User: The target is a cadherin domain of human Cadherin-6: SKLAYILQIREDAQINTTIGSVTAQDPDAARNPVKYSVDRHTDMDRIFNIDSGNGSIFTSKLLDRETLLWHNITVIATEINNPKQSSRVPLYIKVLDVNDNAP

The starting binder is a nanobody: QVQLQESGGGLVQAGGSLRLSCAASGSDISLNLNTWYRQAPGKQREWVATMFPNGFIVYASSVEGRFTLSRDNAKNTVYLQMNSLKPEDTAVYYCNLEEGYREYWGQGTQVTVSS

This is the structural model for those sequences.
């Protein structure tokens, strides 16, 4: 399986800004449709969201200018026809700092 | 209390190598995100590289192929091996540890690359 997804977003991004996408299906072999969700425990402030059907990642809140460099969230892909079968995909989102907060 | 201490900086001729170290205490580096930044005089801080808990590493394009990030979990220390150094690599290098929603910084170590 993939180690992780790495995405980027600007610190000043508006709400509903698309960041990128995740796919849990191997395009060569996948026959089992999946439903995507975010593990809420890894994004307790609910900053990010995912389209359950296509895996598109987008913002649902404004990013704080003093936000950490990386957000480490987990995406859950659950087989629609076999809900006990799911996978967890780490997603690291780099917040691009347009104004530097030096130590 | 989490503390980070950088070392290994110095003066080196272009084409040379240095290895920076970031020794951590009060937090386990293997469970957290470890980042190096650098800041040249009069410039904004620049991201250099990040190591994730699972061992995956990403590099800035300006250093990819020349710098190698690694760690020694027994010594709780992160290393930045810098090869083929150029004058534009001259900067104060800072290590950073991200633990949950908290961020910790070292004091920095000066790297100077002469032409």
């Amino acid at each position: 399986s993939k180690l992780a997804y790495i995405l980027q977003i600007r610190e000043d991004a508006q709400i509903n800004t698309t960041i990128g996408s995740v796919t849990a299906q191997d395009p060569d072999a996948a026959r089992n449709p999946v439903k995507y969700s975010v593990d809420r425990h890894t994004d307790m402030d609910r900053i990010f969201n995912i389209d359950s059907g296509n895996g598109s990642i987008f913002t649902s809140k404004l990013l704080d200018r003093e936000t950490l460099l990386w957000h480490n969230i987990t995406v859950i892909a659950t087989e629609i026809n076999n809900p006990k079968q799911s996978s967890r995909v780490p997603l690291y989102i780099k917040v691009l700092d347009v104004n530097d907060n030096a130590p | 209390q989490v503390q980070l201490q950088e070392s290994g900086g110095g003066l080196v001729q272009a084409g040379g190598s240095l290895r920076l170290s970031c020794a951590a205490s009060g937090s386990d580096i293997s469970l957290n995100l470890n980042t190096w930044y650098r800041q040249a005089p009069g410039k904004q801080r620049e991201w250099v590289a990040t190591m994730f808990p699972n061992g995956f590493i990403v590099y800035a394009s300006s250093v990819e192929g020349r710098f190698t990030l690694s760690r020694d979990n027994a010594k709780n220390t992160v290393y930045l091996q810098m090869n083929s150094l150029k004058p534009e690599d001259t900067a104060v290098y800072y290590c950073n540890l991200e633990e949950g929603y908290r961020e910790y910084w070292g004091q920095g170590t000066q790297v100077t690359v002469s032409s």

Where does it sit?

Model: It covers the strands bearing target Ile6, Trp70 and Tyr92, plus loop residues Leu68 and Leu69. Numbering is sequential along each chain, not by an antibody scheme. All structures and binding changes here are computed predictions rather than measurements.

User: Suppose the first round brings the replacements V58E/E98Q. Does the nanobody become a poorer binder?

Model: No, a better one by prediction, and it becomes the incumbent, the design to build on. In CDR2, position 58 shifts from target Trp70 to Ile6. In CDR3, Gln98 stops packing against Trp70 but keeps the hydrogen bond to its backbone. Framework Tyr37 gains target Leu69. Neither replacement can be credited alone.

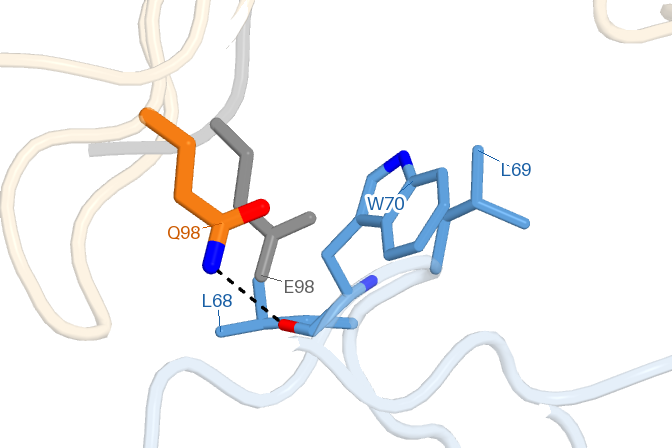
E98Q, with the old side chain gray, the new one orange, and target Leu68, Leu69 and Trp70 blue. Here and below, any dashes link polar atoms that lie close in one sampled model; the text counts only contacts that most of the models share.

User: Where does F52W stand relative to the incumbent?

Model: Far behind in predicted binding. Phe52 in CDR2 nestles against target Ile6, Trp70 and Tyr92. With tryptophan, no reliable pose emerges, perhaps because the larger ring does not fit.

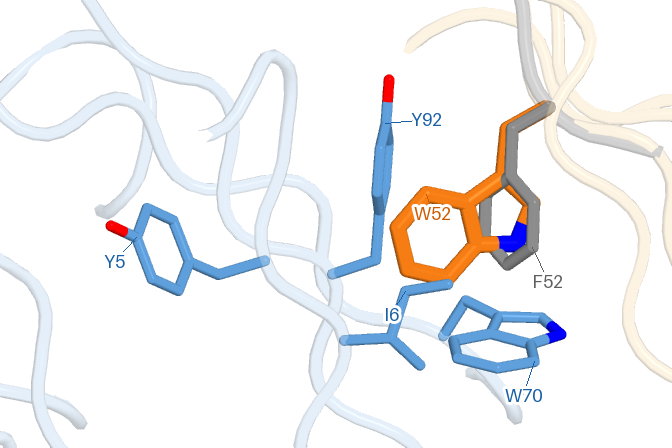
F52W laid onto the earlier pose, beside target Ile6, Trp70 and Tyr92.

User: How does F52Y look for binding?

Model: Poor; predicted binding deteriorates sharply, and the nanobody's placement is uncertain. Tyrosine adds only a hydroxyl, which may be costly to bury in this hydrophobic patch.

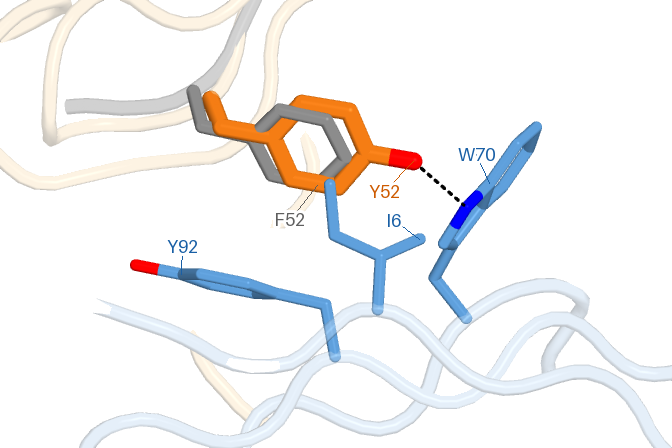
F52Y beside target Ile6, Trp70 and Tyr92.

User: Consider T50Q/N54T. Does it raise, lower or preserve binding?

Model: It lowers predicted binding greatly, leaving no trustworthy pose. In CDR2, Thr50 both touches and hydrogen-bonds to target Trp70, while Asn54 grazes target Leu3 and Ala4. A longer glutamine might spoil the Trp70 fit, but either replacement could be responsible.

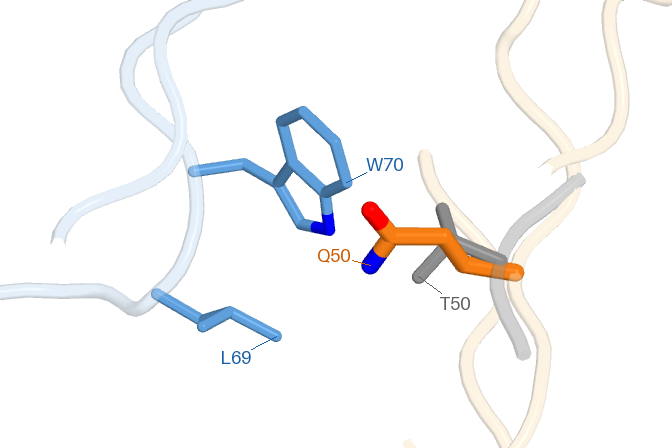
T50Q laid onto the earlier pose, beside target Leu69 and Trp70.

User: True or false: P53R changes binding very little.

Model: False; modelled binding falls steeply, and the pose is unresolved. Pro53 rests against target Tyr92, and a flexible, charged arginine may disturb both that contact and the shape of CDR2.

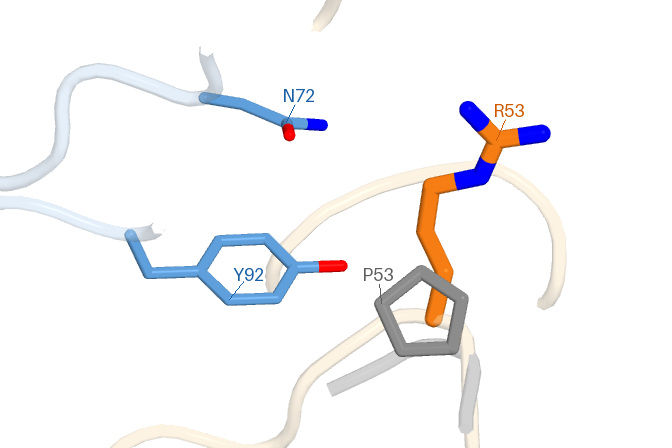
P53R near target Asn72 and Tyr92.

User: Does F56L cost us any binding?

Model: No, it gains predicted binding and joins the incumbent. Both side chains only brush target Ala4 and Ile6, so local contacts do not explain the gain. Elsewhere, binder Gln98 now packs against target Trp70 and binder Tyr101 hydrogen-bonds to target Asp43, suggesting that the smaller CDR2 residue lets the nanobody settle differently.

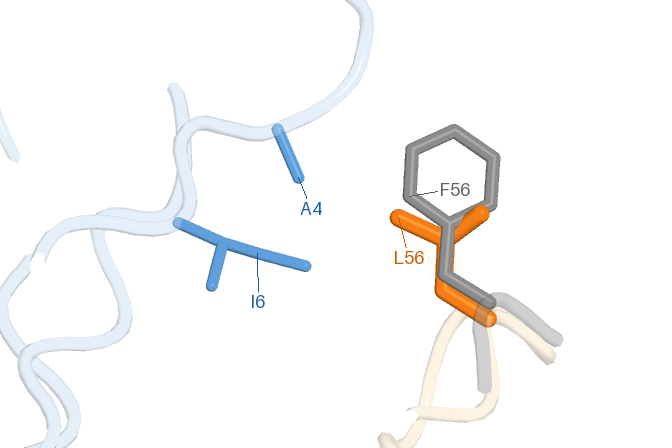
F56L near target Ala4 and Ile6.

User: Suppose F52T/L56V is present. Is this a poorer binder?

Model: Yes, it is expected to be far poorer. Thr52 keeps target Tyr92 but loses Ile6 and Trp70. Binder Leu33 loses target Asn72, and binder Glu58 loses Ile6. Val56 does meet Ile6, and binder Asn54 gains target Ala4 and a hydrogen bond to Tyr92. The missing ring probably outweighs these gains, though this round does not isolate it.

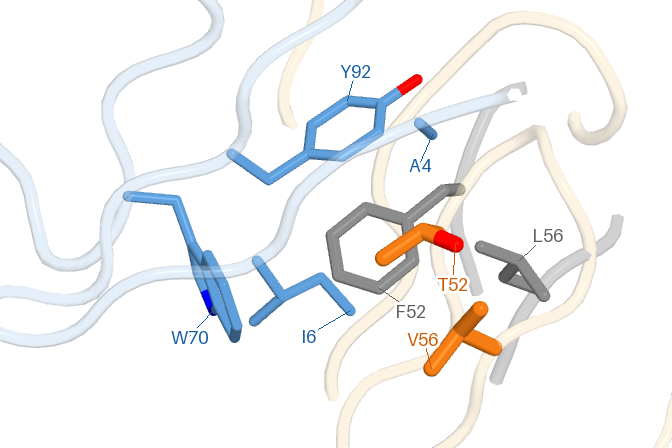
F52T/L56V with target Ala4, Ile6, Trp70 and Tyr92.

User: Where does F52W stand now that the incumbent carries Leu56?

Model: Again far behind by prediction, without a dependable pose. A smaller residue at 56 apparently makes no room for tryptophan.

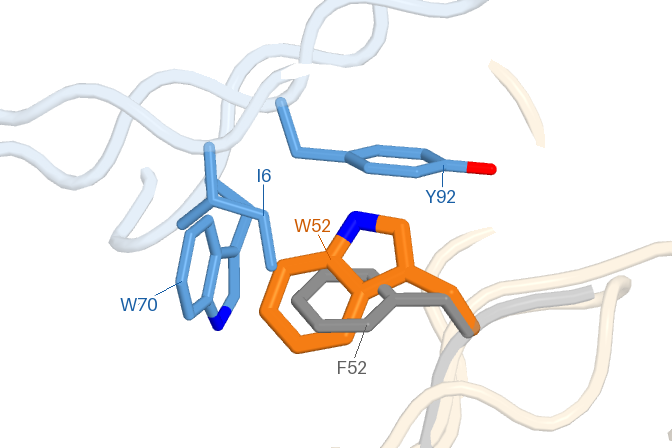
F52W laid onto the earlier pose, with target Ile6, Trp70 and Tyr92.

User: How does N54E look?

Model: Promising: predicted binding improves, and Glu54 is carried forward. Asn54 only skims target Leu3, Ala4 and Tyr92, whereas glutamate lies against Ala4, Pro90 and Tyr92 and hydrogen-bonds to Tyr92. Its extra reach seems to outweigh the loss of binder Tyr101's hydrogen bond to target Asp43.

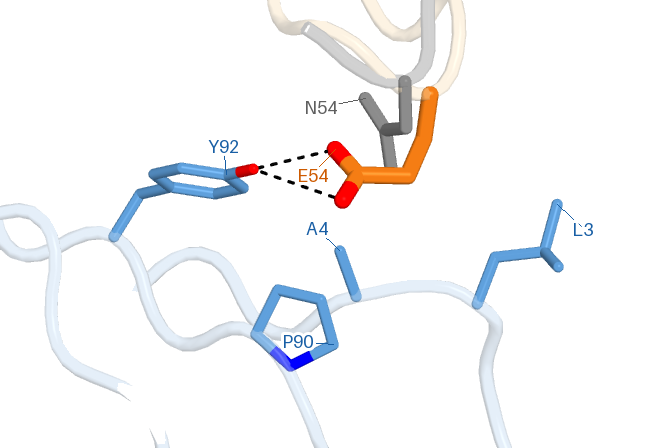
N54E among target Leu3, Ala4, Pro90 and Tyr92.

User: Consider E103Q. Does it raise, lower or preserve binding?

Model: It preserves predicted binding, so the incumbent stays. This CDR3 residue touches target Leu68 with or without its charge, and glutamine's added hydrogen bond to the backbone of target Thr67 brings no evident benefit.

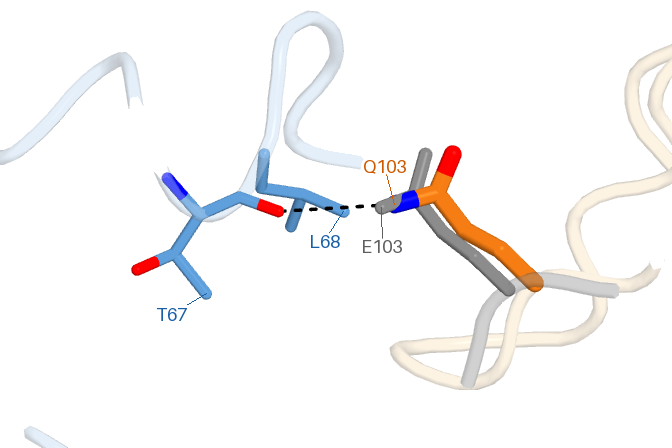
E103Q beside target Thr67 and Leu68.

User: True or false: F52Y/E58Y changes binding very little.

Model: False; computed binding deteriorates greatly, and the nanobody cannot be placed reliably. In the incumbent, both positions contact target Ile6 and Trp70. F52Y is already damaging alone in an earlier design, so Tyr58's effect remains unknown.

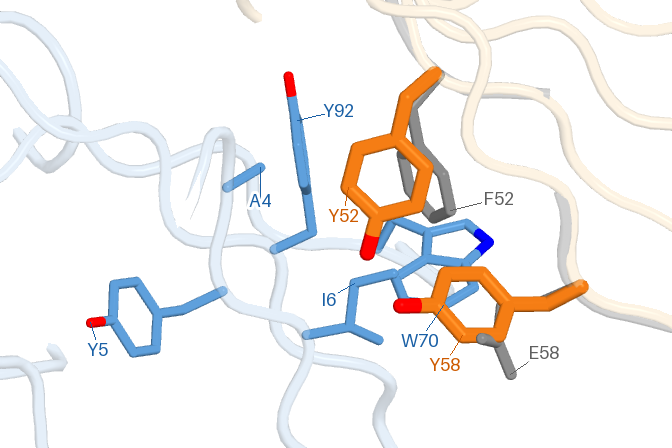
F52Y/E58Y laid onto the earlier pose, near target Ile6, Trp70 and Tyr92.

User: Does E54L cost us anything?

Model: Yes, predicted binding drops. Leucine cannot hydrogen-bond to target Tyr92 and holds none of glutamate's contacts, while binder Leu56 loses target Ile6. Hydrophobicity alone appears insufficient here.

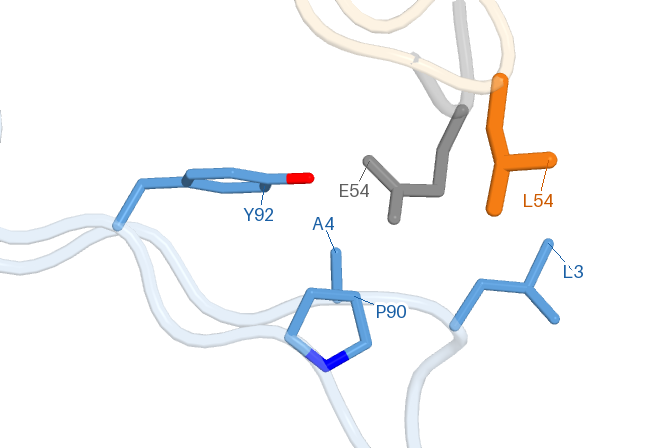
E54L near target Ala4, Pro90 and Tyr92.

User: Suppose E54K is present instead. Is the binder poorer?

Model: Yes, by prediction. Lysine is long but finds no lasting contact, and binder Leu56 again loses target Ile6. Like leucine, its side chain cannot accept a hydrogen bond, suggesting that position 54 needs an acceptor as well as reach.

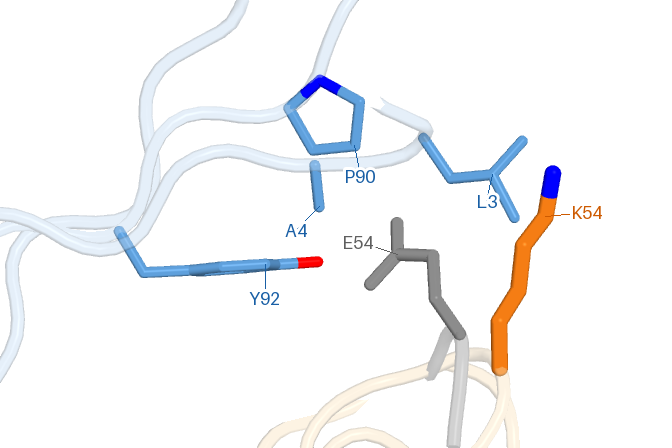
E54K near target Ala4, Pro90 and Tyr92.

User: Where does Y101R stand against the incumbent?

Model: Level in predicted binding, so it is not adopted. Tyr101 in CDR3 touches target Thr42, Asp43 and Leu68 and hydrogen-bonds to Thr42's backbone. Arginine keeps Leu68 and swaps the rest for a salt bridge with target Asp45, apparently an even trade.

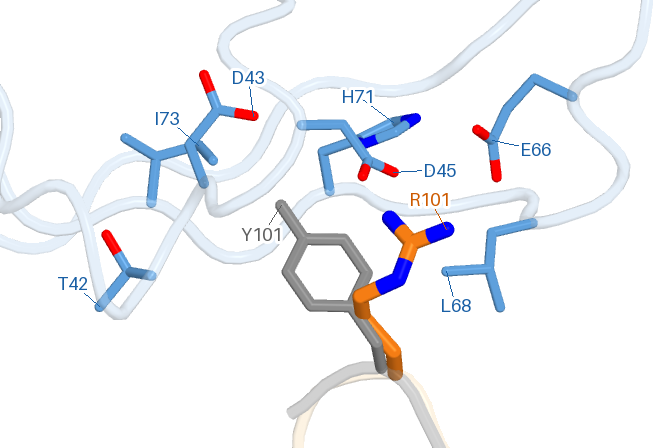
Y101R with target Thr42, Asp43, Asp45 and Leu68.

User: How does L33V look?

Model: Poor; modelled binding weakens. Leu33 in CDR1 spans target Trp70, Asn72 and Tyr92, and valine misses Asn72, probably because it is shorter. Meanwhile binder Leu56 gains target Ala4, and binder Tyr101 loses its packing against target Thr42.

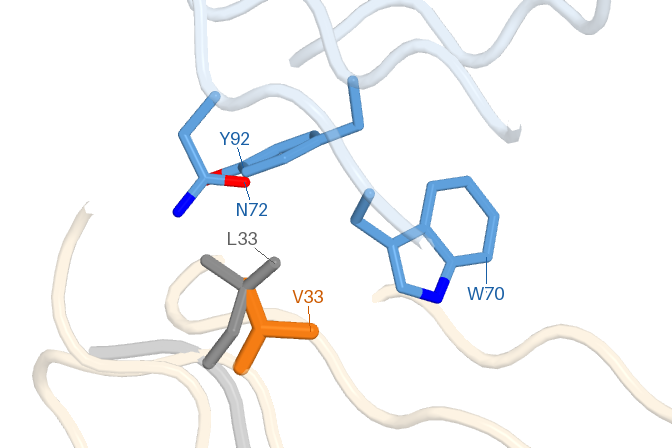
L33V beside target Trp70, Asn72 and Tyr92.

User: Consider Y101F. Does it raise, lower or preserve binding?

Model: It is predicted to preserve it, and Tyr101 stays. Without the hydroxyl, the ring still meets target Thr42 but gives up the hydrogen bond and the contacts with Asp43 and Leu68, which therefore seem dispensable.

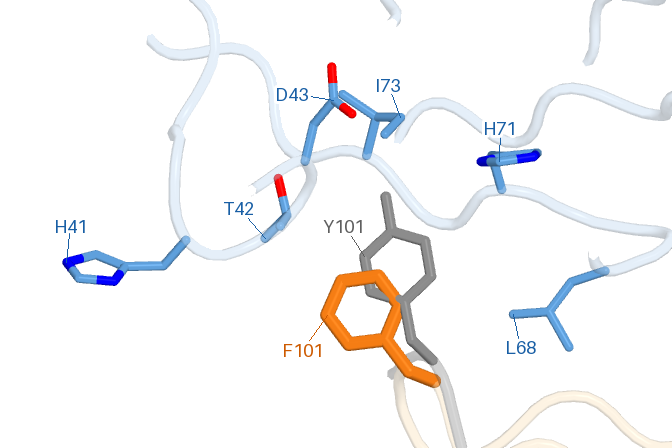
Y101F with target Thr42, Asp43 and Leu68.

User: True or false: E99D changes binding very little.

Model: True, as predicted, and the incumbent stands. Neither acidic side chain at this CDR3 position consistently touches the target. Binder Tyr101 loses its packing against target Thr42 at no apparent cost.

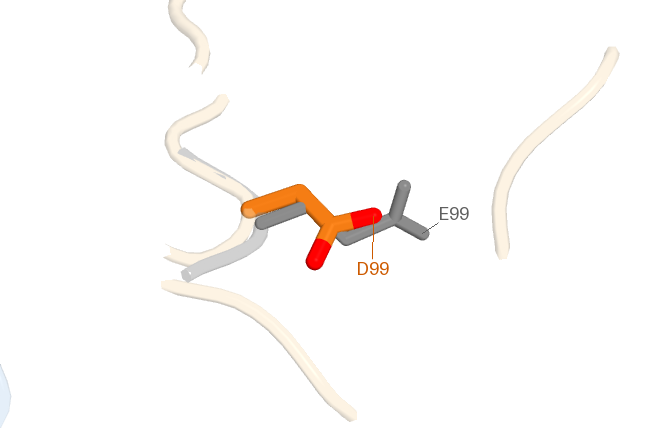
E99D, with no target residue close enough to draw.

User: Does Y101R/R102T cost us anything?

Model: No, predicted binding holds, though the incumbent remains. Arg101 again trades tyrosine's contacts with target Thr42 and Asp43 for a salt bridge to Asp45, keeping Leu68. Neighbouring binder position 102 has no stable target contact either way.

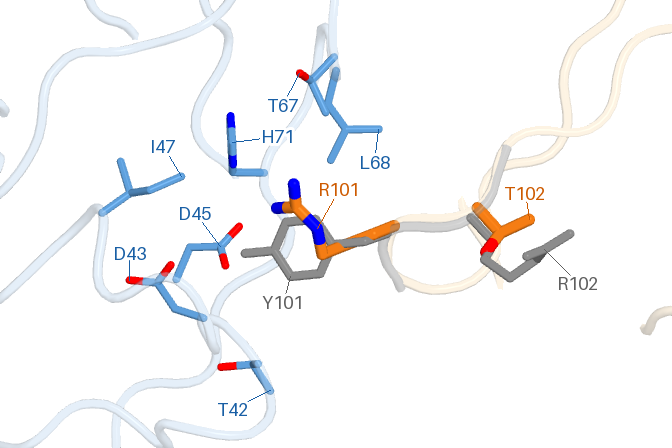
Y101R/R102T near target Thr42, Asp43, Asp45 and Leu68.

User: Which design comes out best?

Model: The one carrying N54E/F56L/V58E/E98Q, predicted to bind far better than the start, with a confidently modelled interface: QVQLQESGGGLVQAGGSLRLSCAASGSDISLNLNTWYRQAPGKQREWVATMFPEGLIEYASSVEGRFTLSRDNAKNTVYLQMNSLKPEDTAVYYCNLQEGYREYWGQGTQVTVSS

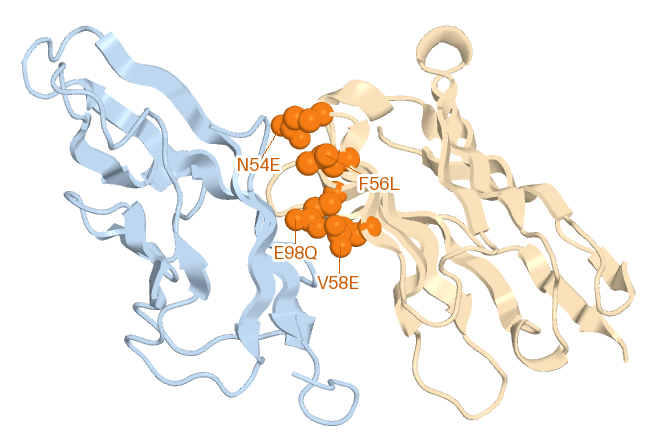
The final complex, with the target pale blue, the binder pale orange and the side chains changed from the start as orange spheres.

User: What does this target want from a binder?

Model: The predictions favor a close fit over target Ile6, Trp70 and Tyr92, supplied mainly by CDR2. On the binder, they favor phenylalanine at 52 over larger or more polar rings, glutamate at 54 to reach and hydrogen-bond to Tyr92, leucine over valine at 33, and leucine over phenylalanine at 56. Pro53 is worth keeping, as probably is Thr50, while Glu58 and Gln98 are supported only as a pair.

CDR3 positions 99 and 101 to 103 tolerate the replacements tried, but a new hydrogen bond or salt bridge there brings no predicted gain. The predictions argue against tryptophan or tyrosine at 52, arginine at 53, leucine or lysine at 54, and the pairs T50Q/N54T and F52T/L56V.